# Mutating a nanobody against an archaeal cytidylate kinase

Target, cytidylate kinase from Archaea: MVCITISGQPGSGTSTLVGKLQQNFGWSSLNGGQVFRDEASKRGMDLLAFGQLCRDDLSVDRALDEELQRRISEPDGPDVIESRLAGRWAYQLGVDCVRLWLDVSENERARRVVEREGGTIQQRLSDSAMRMAIDHARFEELYGFQPADPEPYSDTISADDMSADEVFIETITILQKRGITNV

Starting binder, a nanobody (both chains numbered sequentially, with no antibody scheme): QVQLQESGGGLVQAGGSLRLSCAASGGIALIYAMAWFRQAPGKAREFAAGIDIDDGRIDYEDSVKGRFTISRDNAKNTMYLQMNSLKPEDTAVYYCAAATQLIPGYDLLYGGYDYWGKGTQVTVSS

Here is the predicted structure of the unmutated complex.
Amino acid sequence: MVCITISGQPGSGTSTLVGKLQQNFGWSSLNGGQVFRDEASKRGMDLLAFGQLCRDDLSVDRALDEELQRRISEPDGPDVIESRLAGRWAYQLGVDCVRLWLDVSENERARRVVEREGGTIQQRLSDSAMRMAIDHARFEELYGFQPADPEPYSDTISADDMSADEVFIETITILQKRGITNV
Amino acid sequence: QVQLQESGGGLVQAGGSLRLSCAASGGIALIYAMAWFRQAPGKAREFAAGIDIDDGRIDYEDSVKGRFTISRDNAKNTMYLQMNSLKPEDTAVYYCAAATQLIPGYDLLYGGYDYWGKGTQVTVSS
């Protein structure tokens, strides 16, 4: 049964946190990209064709959502599920797990990209704002909610000023408070 | 409209190295992830390596792990694939891909690739 779902805006460090959980506890994980690729493979489609199909056919989006929900509900499912919508689905399914949102500001996310790969913070902020506007419109159209809406999440970490180790330690504290005893 | 241009392919002896480049232009602000796929003769196009633009997360297909290194220069909008210890099995057309289409609820590193380059041939002789 899933122990924790981890969600955040792109650039919030969710994958780093998942990696630390795997490294330190031997936990299994699933991310949304794996679900997407597995579904493309099941249909015998390359990723370009499948991505175009998803854009044009809402039944594909439903199939991906249903598969993620199935994996969230599995007794022997992954220990960690990393996806922007995993916390929302776990909440709607009534699954007894931590549903974590990592809150990192747009400014800090841009700073992290520039520190790693160069460019300017101003350009990254402009690019990020454009993408966030498009994402916001698409989530509203498909679902009528946003990933960042607070209702589904059991816990939020405000991580602008936190190292990856500090986020990991805070996550362990949350898991222990919620009775996840294997941490 | 995103455009992707690969370069750096060629003929190399087994054990050798090549560095592939992929320059992105056009609607690059919308790119969430970039990846290298490869297609050997008579086989399906397969993921080789990918990088998430925001997190910098990198993933490799198991058969290339430890031999290939993906990297990106954000100022040039260029992705690289350093391929070391090349084997005849690595012979393929290598394609650069970019993900710009939001697939709700799913990690873009592995999916949503909607723009592709024309490919560059890598041939590894034994």
């Amino acid at each position: 049964m899933v122990c924790i779902t981890i969600s955040g805006q792109p650039g919030s460090g969710t994958s780093t946190l998942v990696g630390k959980l795997q490294q330190n506890f031997g936990w299994s994980s699933l991310n949304g990209g794996q679900v997407f690729r597995d579904e493309a493979s099941k249909r015998g489609m390359d990723l370009l064709a499948f991505g175009q199909l998803c854009r044009d056919d809402l039944s594909v989006d439903r199939a991906l959502d249903e598969e993620l929900q199935r994996r969230i509900s599995e007794p022997d499912g992954p220990d960690v599920i990393e996806s922007r919508l995993a916390g929302r689905w776990a909440y709607q399914l009534g699954v007894d797990c931590v549903r974590l949102w990592l809150d990192v500001s747009e400014n800090e996310r841009a700073r992290r990209v520039v520190e790693r790969e160069g460019g300017t913070i101003q350009q990254r902020l402009s690019d990020s704002a454009m993408r966030m506007a498009i994402d916001h419109a698409r989530f509203e159209e498909l679902y009528g909610f946003q990933p960042a809406d607070p209702e589904p999440y059991s816990d939020t970490i405000s991580a602008d000023d936190m190292s990856a180790d500090e986020v990991f330690i805070e996550t362990i504290t949350i898991l222990q408070k919620r009775g996840i005893t294997n941490v | 409209q995103v455009q992707l241009q690969e370069s750096g392919g060629g003929l190399v002896q087994a054990g050798g190295s090549l560095r592939l480049s992929c320059a992105a232009s056009g609607g690059i602000a919308l790119i969430y992830a970039m990846a290298w796929f490869r297609q050997a003769p008579g086989k399906a196009r397969e993921f080789a390596a990918g990088i998430d633009i925001d997190d910098g997360r990198i993933d490799y297909e198991d058969s290339v792990k430890g031999r290939f290194t993906i990297s990106r220069d954000n100022a040039k909008n260029t992705m690289y694939l350093q391929m070391n210890s090349l084997k005849p099995e690595d012979t393929a057309v290598y394609y650069c891909a970019a993900a710009t289409q939001l697939i709700p609820g799913y990690d873009l590193l592995y999916g949503g690739y909607d723009y592709w380059g024309k490919g560059t041939q890598v041939t590894v002789s034994s």

All structures and binding changes were computational predictions, and none was measured in the laboratory.

## Round 1: positions 56 and 102

The binder variant with G56→L in CDR2 and L102→V in CDR3 had lower predicted affinity than the running best, the starting design. Binder L56 packed against target V113 and R116, which glycine had hardly reached, but binder I53 and D54 lost their backbone hydrogen bonds to R116. The shorter V102 gave up leucine's packing on target D135. Neither mutation was kept.

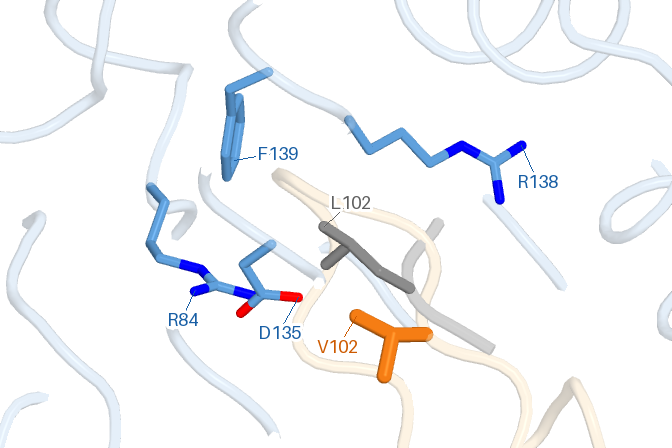
Binder L102→V, old side chain in gray and new in orange, with target R84, D135, R138 and F139 in blue. Each close-up shows one of several predicted models, with close polar atoms joined by dashes; the discussion ignores those that don't recur across predictions.

## Round 2: positions 104 and 113

With P104→T and Y113→K, both in CDR3, predicted binding was probably indistinguishable from the running best. Binder position 104 exchanged packing on target F139 and L142 for packing on D61 and Y143, while position 113 remained peripheral. Binder Y32 lost its hydrogen bond to target D135. The starting design was retained.

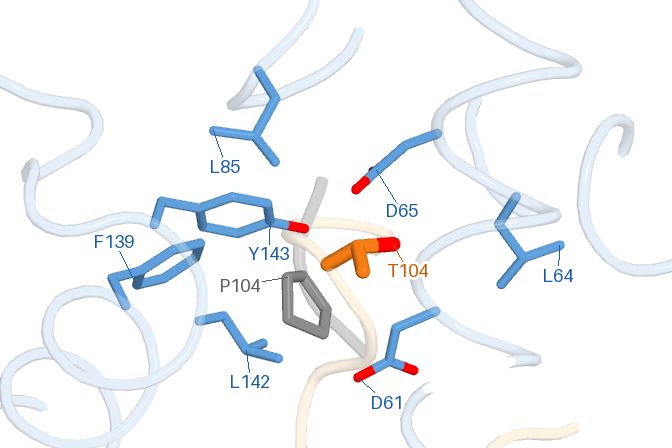
Binder P104→T with target D61, F139, L142 and Y143.

## Round 3: positions 53, 104 and 113

The modelled grip of the I53→W, P104→N, Y113→I variant loosened. Binder N104 hydrogen-bonded to target D61, D65 and Y143, and the I113 backbone to target R55. In CDR2, however, W53 lost isoleucine's backbone bond to target R116, and binder D55 and R57 lost polar contacts with target G11 and E82, respectively. Tryptophan may have been too bulky for this loop. The variant was dropped.

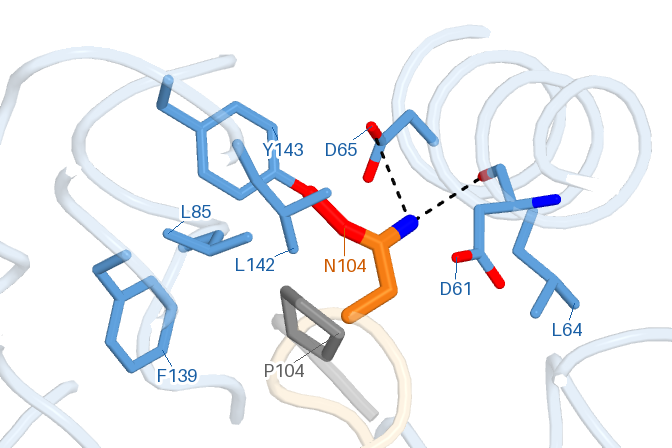
Binder P104→N with target D61, D65, F139 and Y143.

## Round 4: positions 55 and 56

With D55→E and G56→H included, the binder was predicted to underperform the running best. Binder E55 still bonded to the backbone of the target's glycine-rich loop around G11, but sat near the like-charged target E82. Binder H56 hydrogen-bonded to target R116 and E117, yet the backbone bonds from binder positions 53 and 55 to R116 disappeared. As in round 1, a side chain at 56 may have displaced its neighbours. Both mutations were discarded.

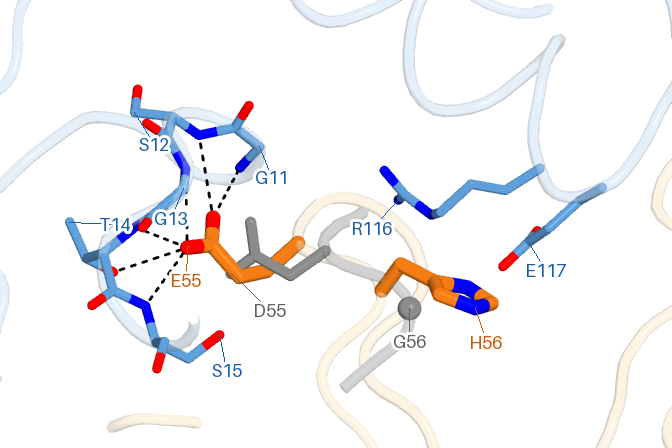
Binder D55→E and G56→H with target G11, S12, T14, R116 and E117.

## Round 5: positions 103 and 111

For the I103→E, G111→N variant, computed affinity matched the running best. Binder E103 traded hydrophobic packing on target F36 and C54 for a salt bridge with R138, at the price of lying near the acidic D61. Binder N111 took up packing on target F36, while Y32, D55 and R57 of the binder lost polar contacts. Gains and losses apparently balanced, and neither mutation was adopted.

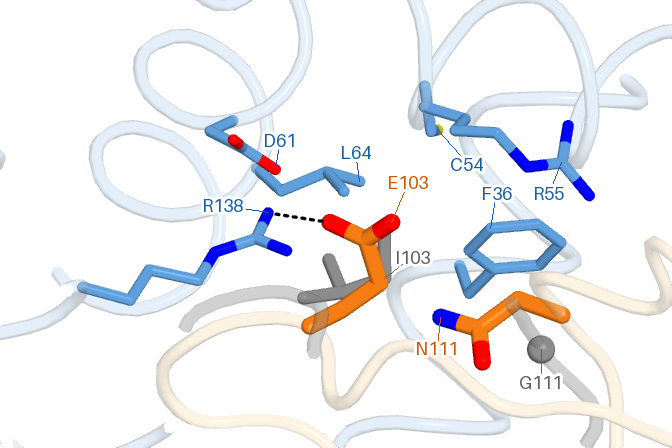
Binder I103→E and G111→N with target F36, C54, D61 and R138.

## Round 6: positions 105 and 112

G105→D with G112→Y gave predicted binding probably no different from the running best. Binder D105, where glycine had offered only a backbone bond to target S83, packed and hydrogen-bonded along S83, R84 and L85. Binder Y112 reached target G51, Q52 and R55. These added contacts did not explain the unchanged result, and the starting design stood.

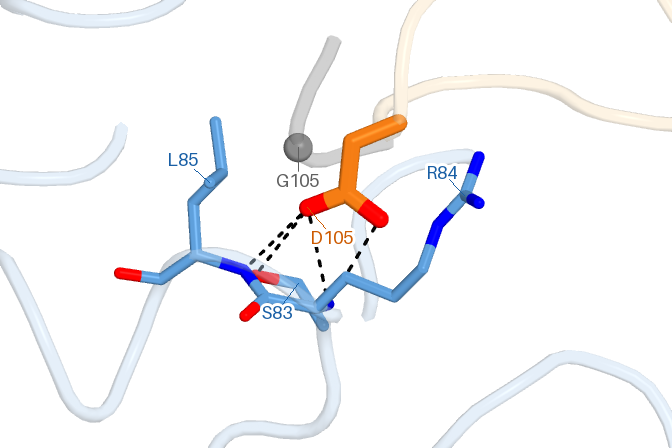
Binder G105→D with target S83, R84 and L85.

## Round 7: positions 103 and 104

The predicted grip of the I103→F, P104→N variant tightened. Binder F103 kept the packing on target F36 and C54 and extended it to D61, plausibly because the ring covered more of this helical surface. Binder N104 packed on target L85 and F139, and L102 gained a backbone bond to target R84, although Y106 lost a bond to target D65. N104 had also appeared in the weaker round 3 variant, so its own contribution was uncertain. Both mutations entered the running best.

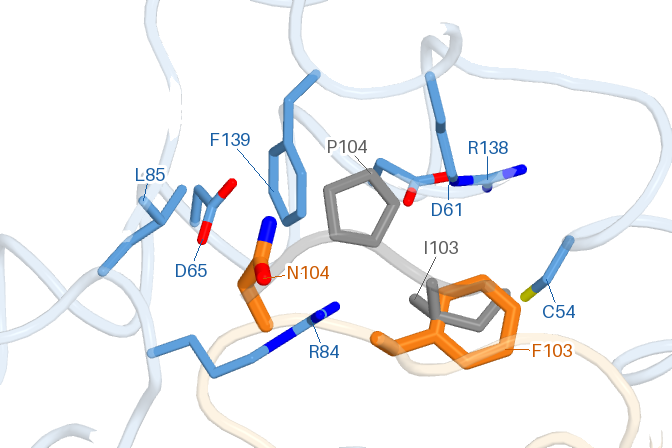
Binder I103→F and P104→N with target C54, D61, L85 and F139.

## Round 8: positions 56, 110 and 114

Carrying G56→R, Y110→V and D114→N, the binder was expected to fall far short of the running best. Binder R56 placed a positive charge beside target R116, and the neutral N114 lost aspartate's salt bridge with target R55. Binder V110 preserved tyrosine's packing on target G33 and R37 and added F36 and L47, so the charge changes seemed the likelier causes. All were rejected.

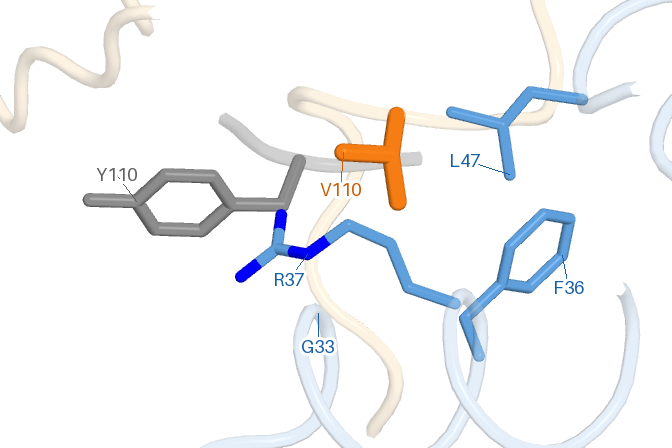
Binder Y110→V with target G33, F36, R37 and L47.

## Round 9: positions 54 and 106

The D54→H, Y106→A variant had far lower predicted affinity than the running best. Binder D54 had formed salt bridges with target R124 and R131, whereas histidine offered a hydrogen bond to the former and packing on the latter. Binder A106 lost tyrosine's packing among target G32, V35 and L64. Either the lost charge or the lost ring could have accounted for the decline, and neither mutation was kept.

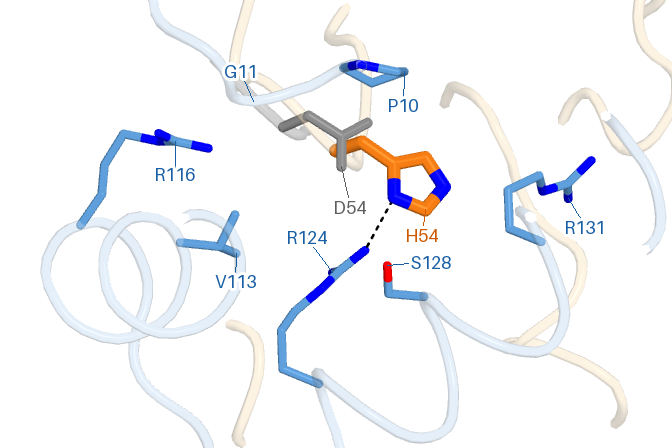
Binder D54→H with target P10, R116, R124 and R131.

## Round 10: positions 54, 110 and 114

D54→T, Y110→F and D114→E together were predicted to bind far more loosely than the running best. The complex could not be modelled reliably, so no new contacts could be assigned. Threonine removed the binder carboxylate that had paired with target R124 and R131, a plausible but unisolated cause. The running best was unchanged.

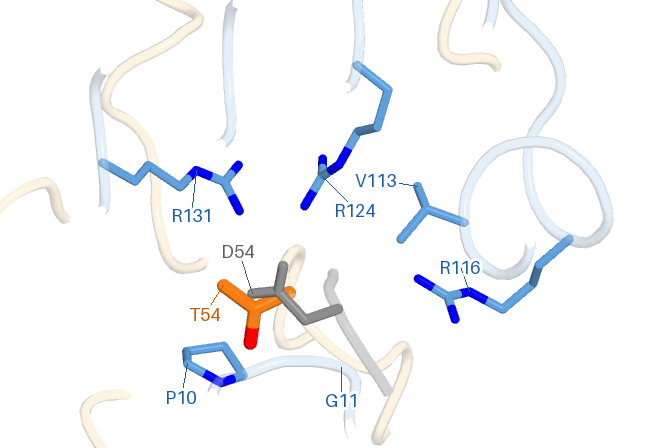
Binder D54→T with target P10, R116, R124 and R131.

## Round 11: positions 53, 108 and 110

The modelled grip of the I53→V, L108→D, Y110→R variant tightened. Binder L108 had made no consistent contact, but D108 packed on target G33, F36 and R37 and formed a salt bridge with R37. Binder R110 left that patch and only grazed target L47, while V53 kept the backbone bond to target R116. An acid in place of tyrosine beside R37 was a plausible source of the gain, though untested alone. All three mutations were carried forward.

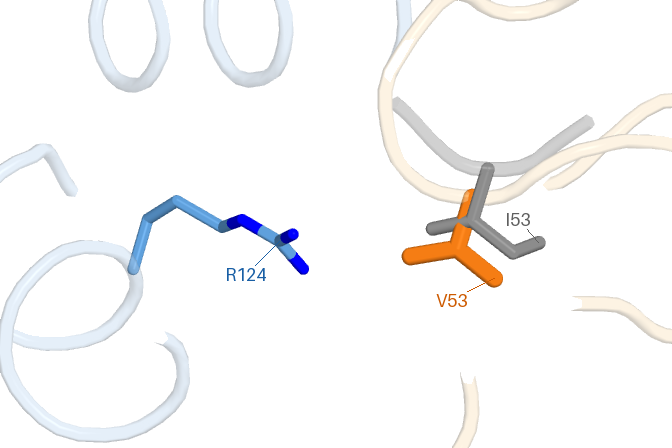
Binder I53→V with target R124.

## Round 12: positions 55 and 114

With D55→N and D114→Q, the binder was predicted to underperform the running best. Binder N55 kept its backbone bond to target R116, and Q114 still packed on target R55, adding a backbone bond. However, binder F103 lost packing on target G51 and R55, and N104 lost a hydrogen bond to target R138. Removing negative charge near target arginines may also have contributed. The pair was dropped.

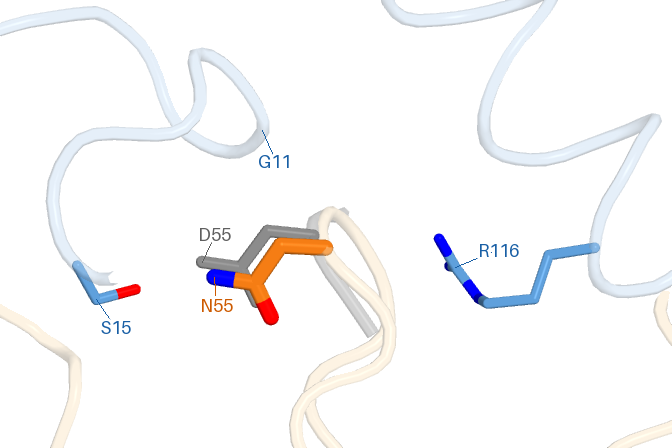
Binder D55→N with target G11, S15 and R116.

## Round 13: positions 103 and 114

For F103→Y with D114→E, computed affinity matched the running best. Binder Y103 lost phenylalanine's packing on target F36, G51, C54 and R55, and E114 only brushed R55. Small packing gains by binder L30 and R110 did not clearly explain why these losses were tolerated. Neither mutation was adopted.

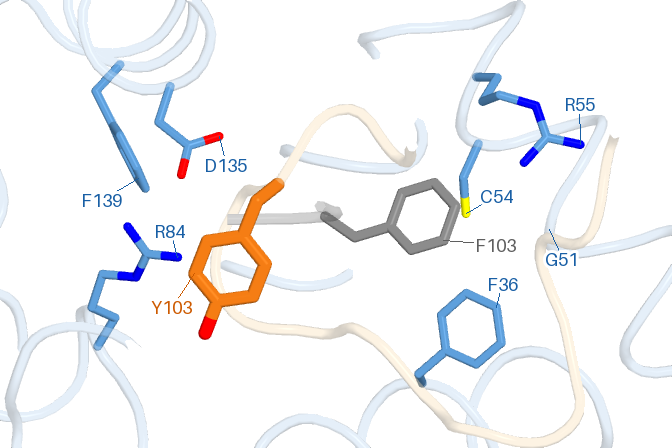
Binder F103→Y with target F36, G51, C54 and R55.

## Round 14: positions 29 and 112

A29→Y in CDR1 with G112→L in CDR3 was probably indistinguishable from the running best in predicted binding. Binder Y29 packed on target D127 and M130 as alanine had, and L112 made the same backbone bond to target R55 as glycine. The larger side chains found no new partners, and the running best remained.

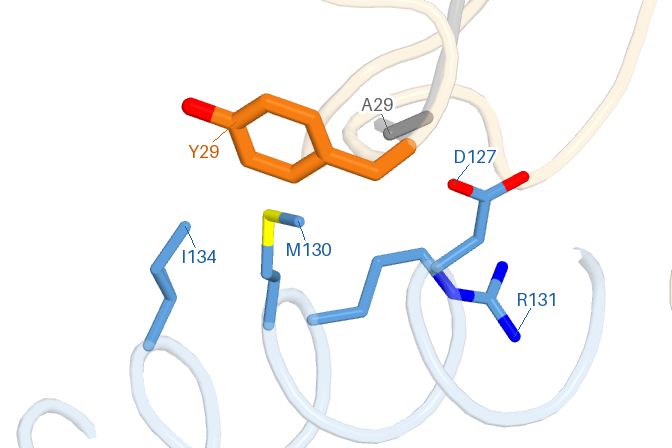
Binder A29→Y with target D127, M130, R131 and I134.

## Round 15: positions 57 and 101

The predicted grip of the R57→D, Q101→Y variant tightened. Binder D57 hydrogen-bonded to target S15, which arginine had scarcely contacted, and nearby binder D55 regained its bond to the target G11 backbone. Binder Y101 turned glutamine's glancing contacts with target R55 and R138 into packing, and hydrogen-bonded to R138. Aromatic rings commonly pack well against arginine, but either mutation could have driven the gain. Both joined the running best.

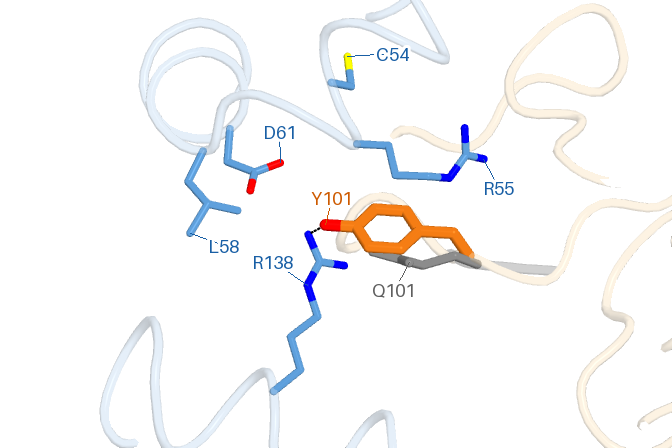
Binder Q101→Y with target R55, L58 and R138.

## Round 16: positions 53 and 56

With V53→L and G56→K included, the binder was expected to underperform the running best by a wide margin. The backbone bond of binder position 53 shifted from target R116 to R124, and K56 packed against R116, bringing another positive charge to a basic surface. Binder G112 also lost its bond to target R55. The result fitted the earlier declines with larger residues at 53 or 56, and the variant was discarded.

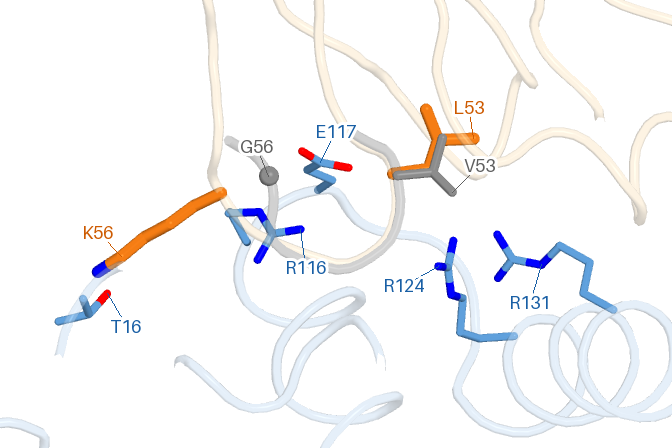
Binder V53→L and G56→K with target R116, E117 and R124.

## Round 17: positions 55 and 114

The D55→E, D114→E variant matched the running best in predicted affinity. Binder E55 preserved aspartate's bonds to target G11, G13 and R116 and added S12, while E114 made only slight contact with target R55. Unlike the amides of round 12, these residues retained the negative charge. Their tolerance also pointed to G56→H as the likelier problem in round 4, although the background differed. Neither was carried forward.

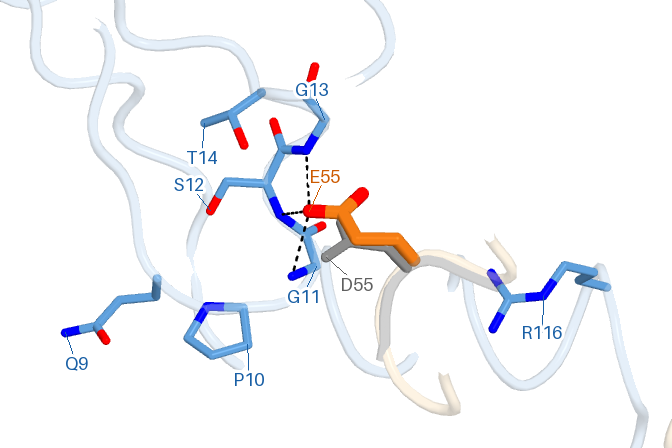
Binder D55→E with target G11, S12, G13 and R116.

## Round 18: positions 54 and 107

D54→G with D107→S gave far looser predicted binding than the running best. Binder G54 lost the salt bridges with target R124 and R131, the packing on P10 and the backbone bond to R116. Binder position 107 barely reached target G32 and G33 before or after, so the loss of D54 was the more likely cause. Both mutations were rejected.

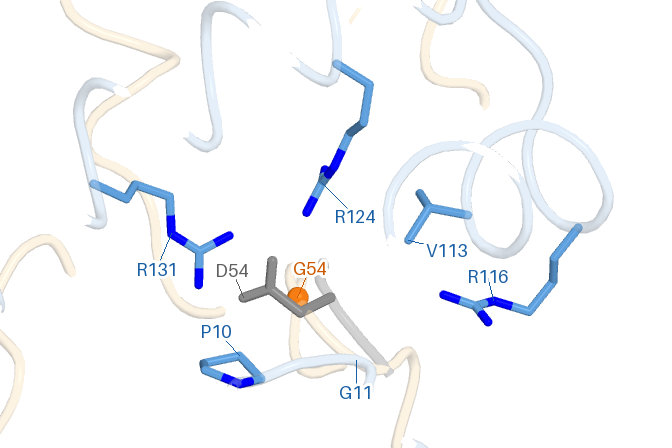
Binder D54→G with target P10, R116, R124 and R131.

## Final design

The best design came from round 15 and carried I53→V, R57→D, Q101→Y, I103→F, P104→N, L108→D and Y110→R. It was predicted to bind far better than the starting design, with a confidently modelled interface.

Final sequence: QVQLQESGGGLVQAGGSLRLSCAASGGIALIYAMAWFRQAPGKAREFAAGIDVDDGDIDYEDSVKGRFTISRDNAKNTMYLQMNSLKPEDTAVYYCAAATYLFNGYDDLRGGYDYWGKGTQVTVSS

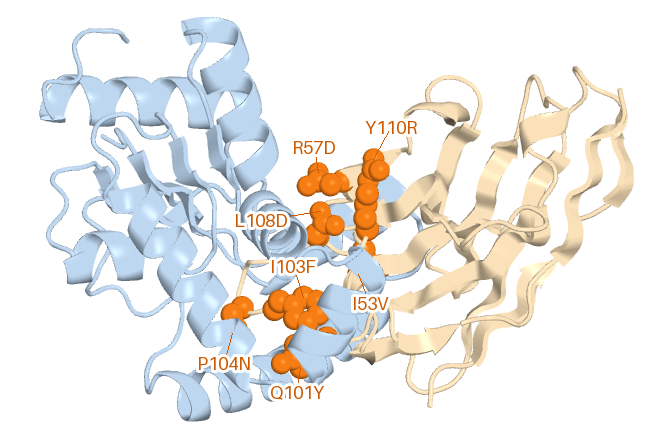
The final complex, with the target in pale blue, the binder in pale orange and side chains differing from the start as orange spheres.

## What the predictions favored against this target

The predictions favored a compact, acidic CDR2. Binder D54 paired with target R124 and R131, and every variant replacing it fared far worse, though always alongside other mutations. Aspartate or glutamate at binder 55 suited the backbone of the target's G11 loop, and D57 bonded to target S15. Valine or isoleucine at binder 53, with glycine at 56, supported the backbone bonds to target R116.

In CDR3, they favored aromatic packing supported by polar partners for the target's arginines. Binder Y101 lay against target R55 and R138, F103 against F36 and C54, and Y106 among V35, L64 and L68, although position 103 tolerated other residues. Binder N104 bonded to target R138 and Y143, D108 paired with target R37, and an acid at 114 sat beside target R55. Unmutated framework residues R72 and N74 of the binder held target E117.

The predictions argued against removing the acids at binder 54, 55 or 114, shrinking Y106, placing leucine or tryptophan at 53, or adding a side chain at 56, especially a basic one. Extra bulk at binder 29 or 112 brought no predicted benefit.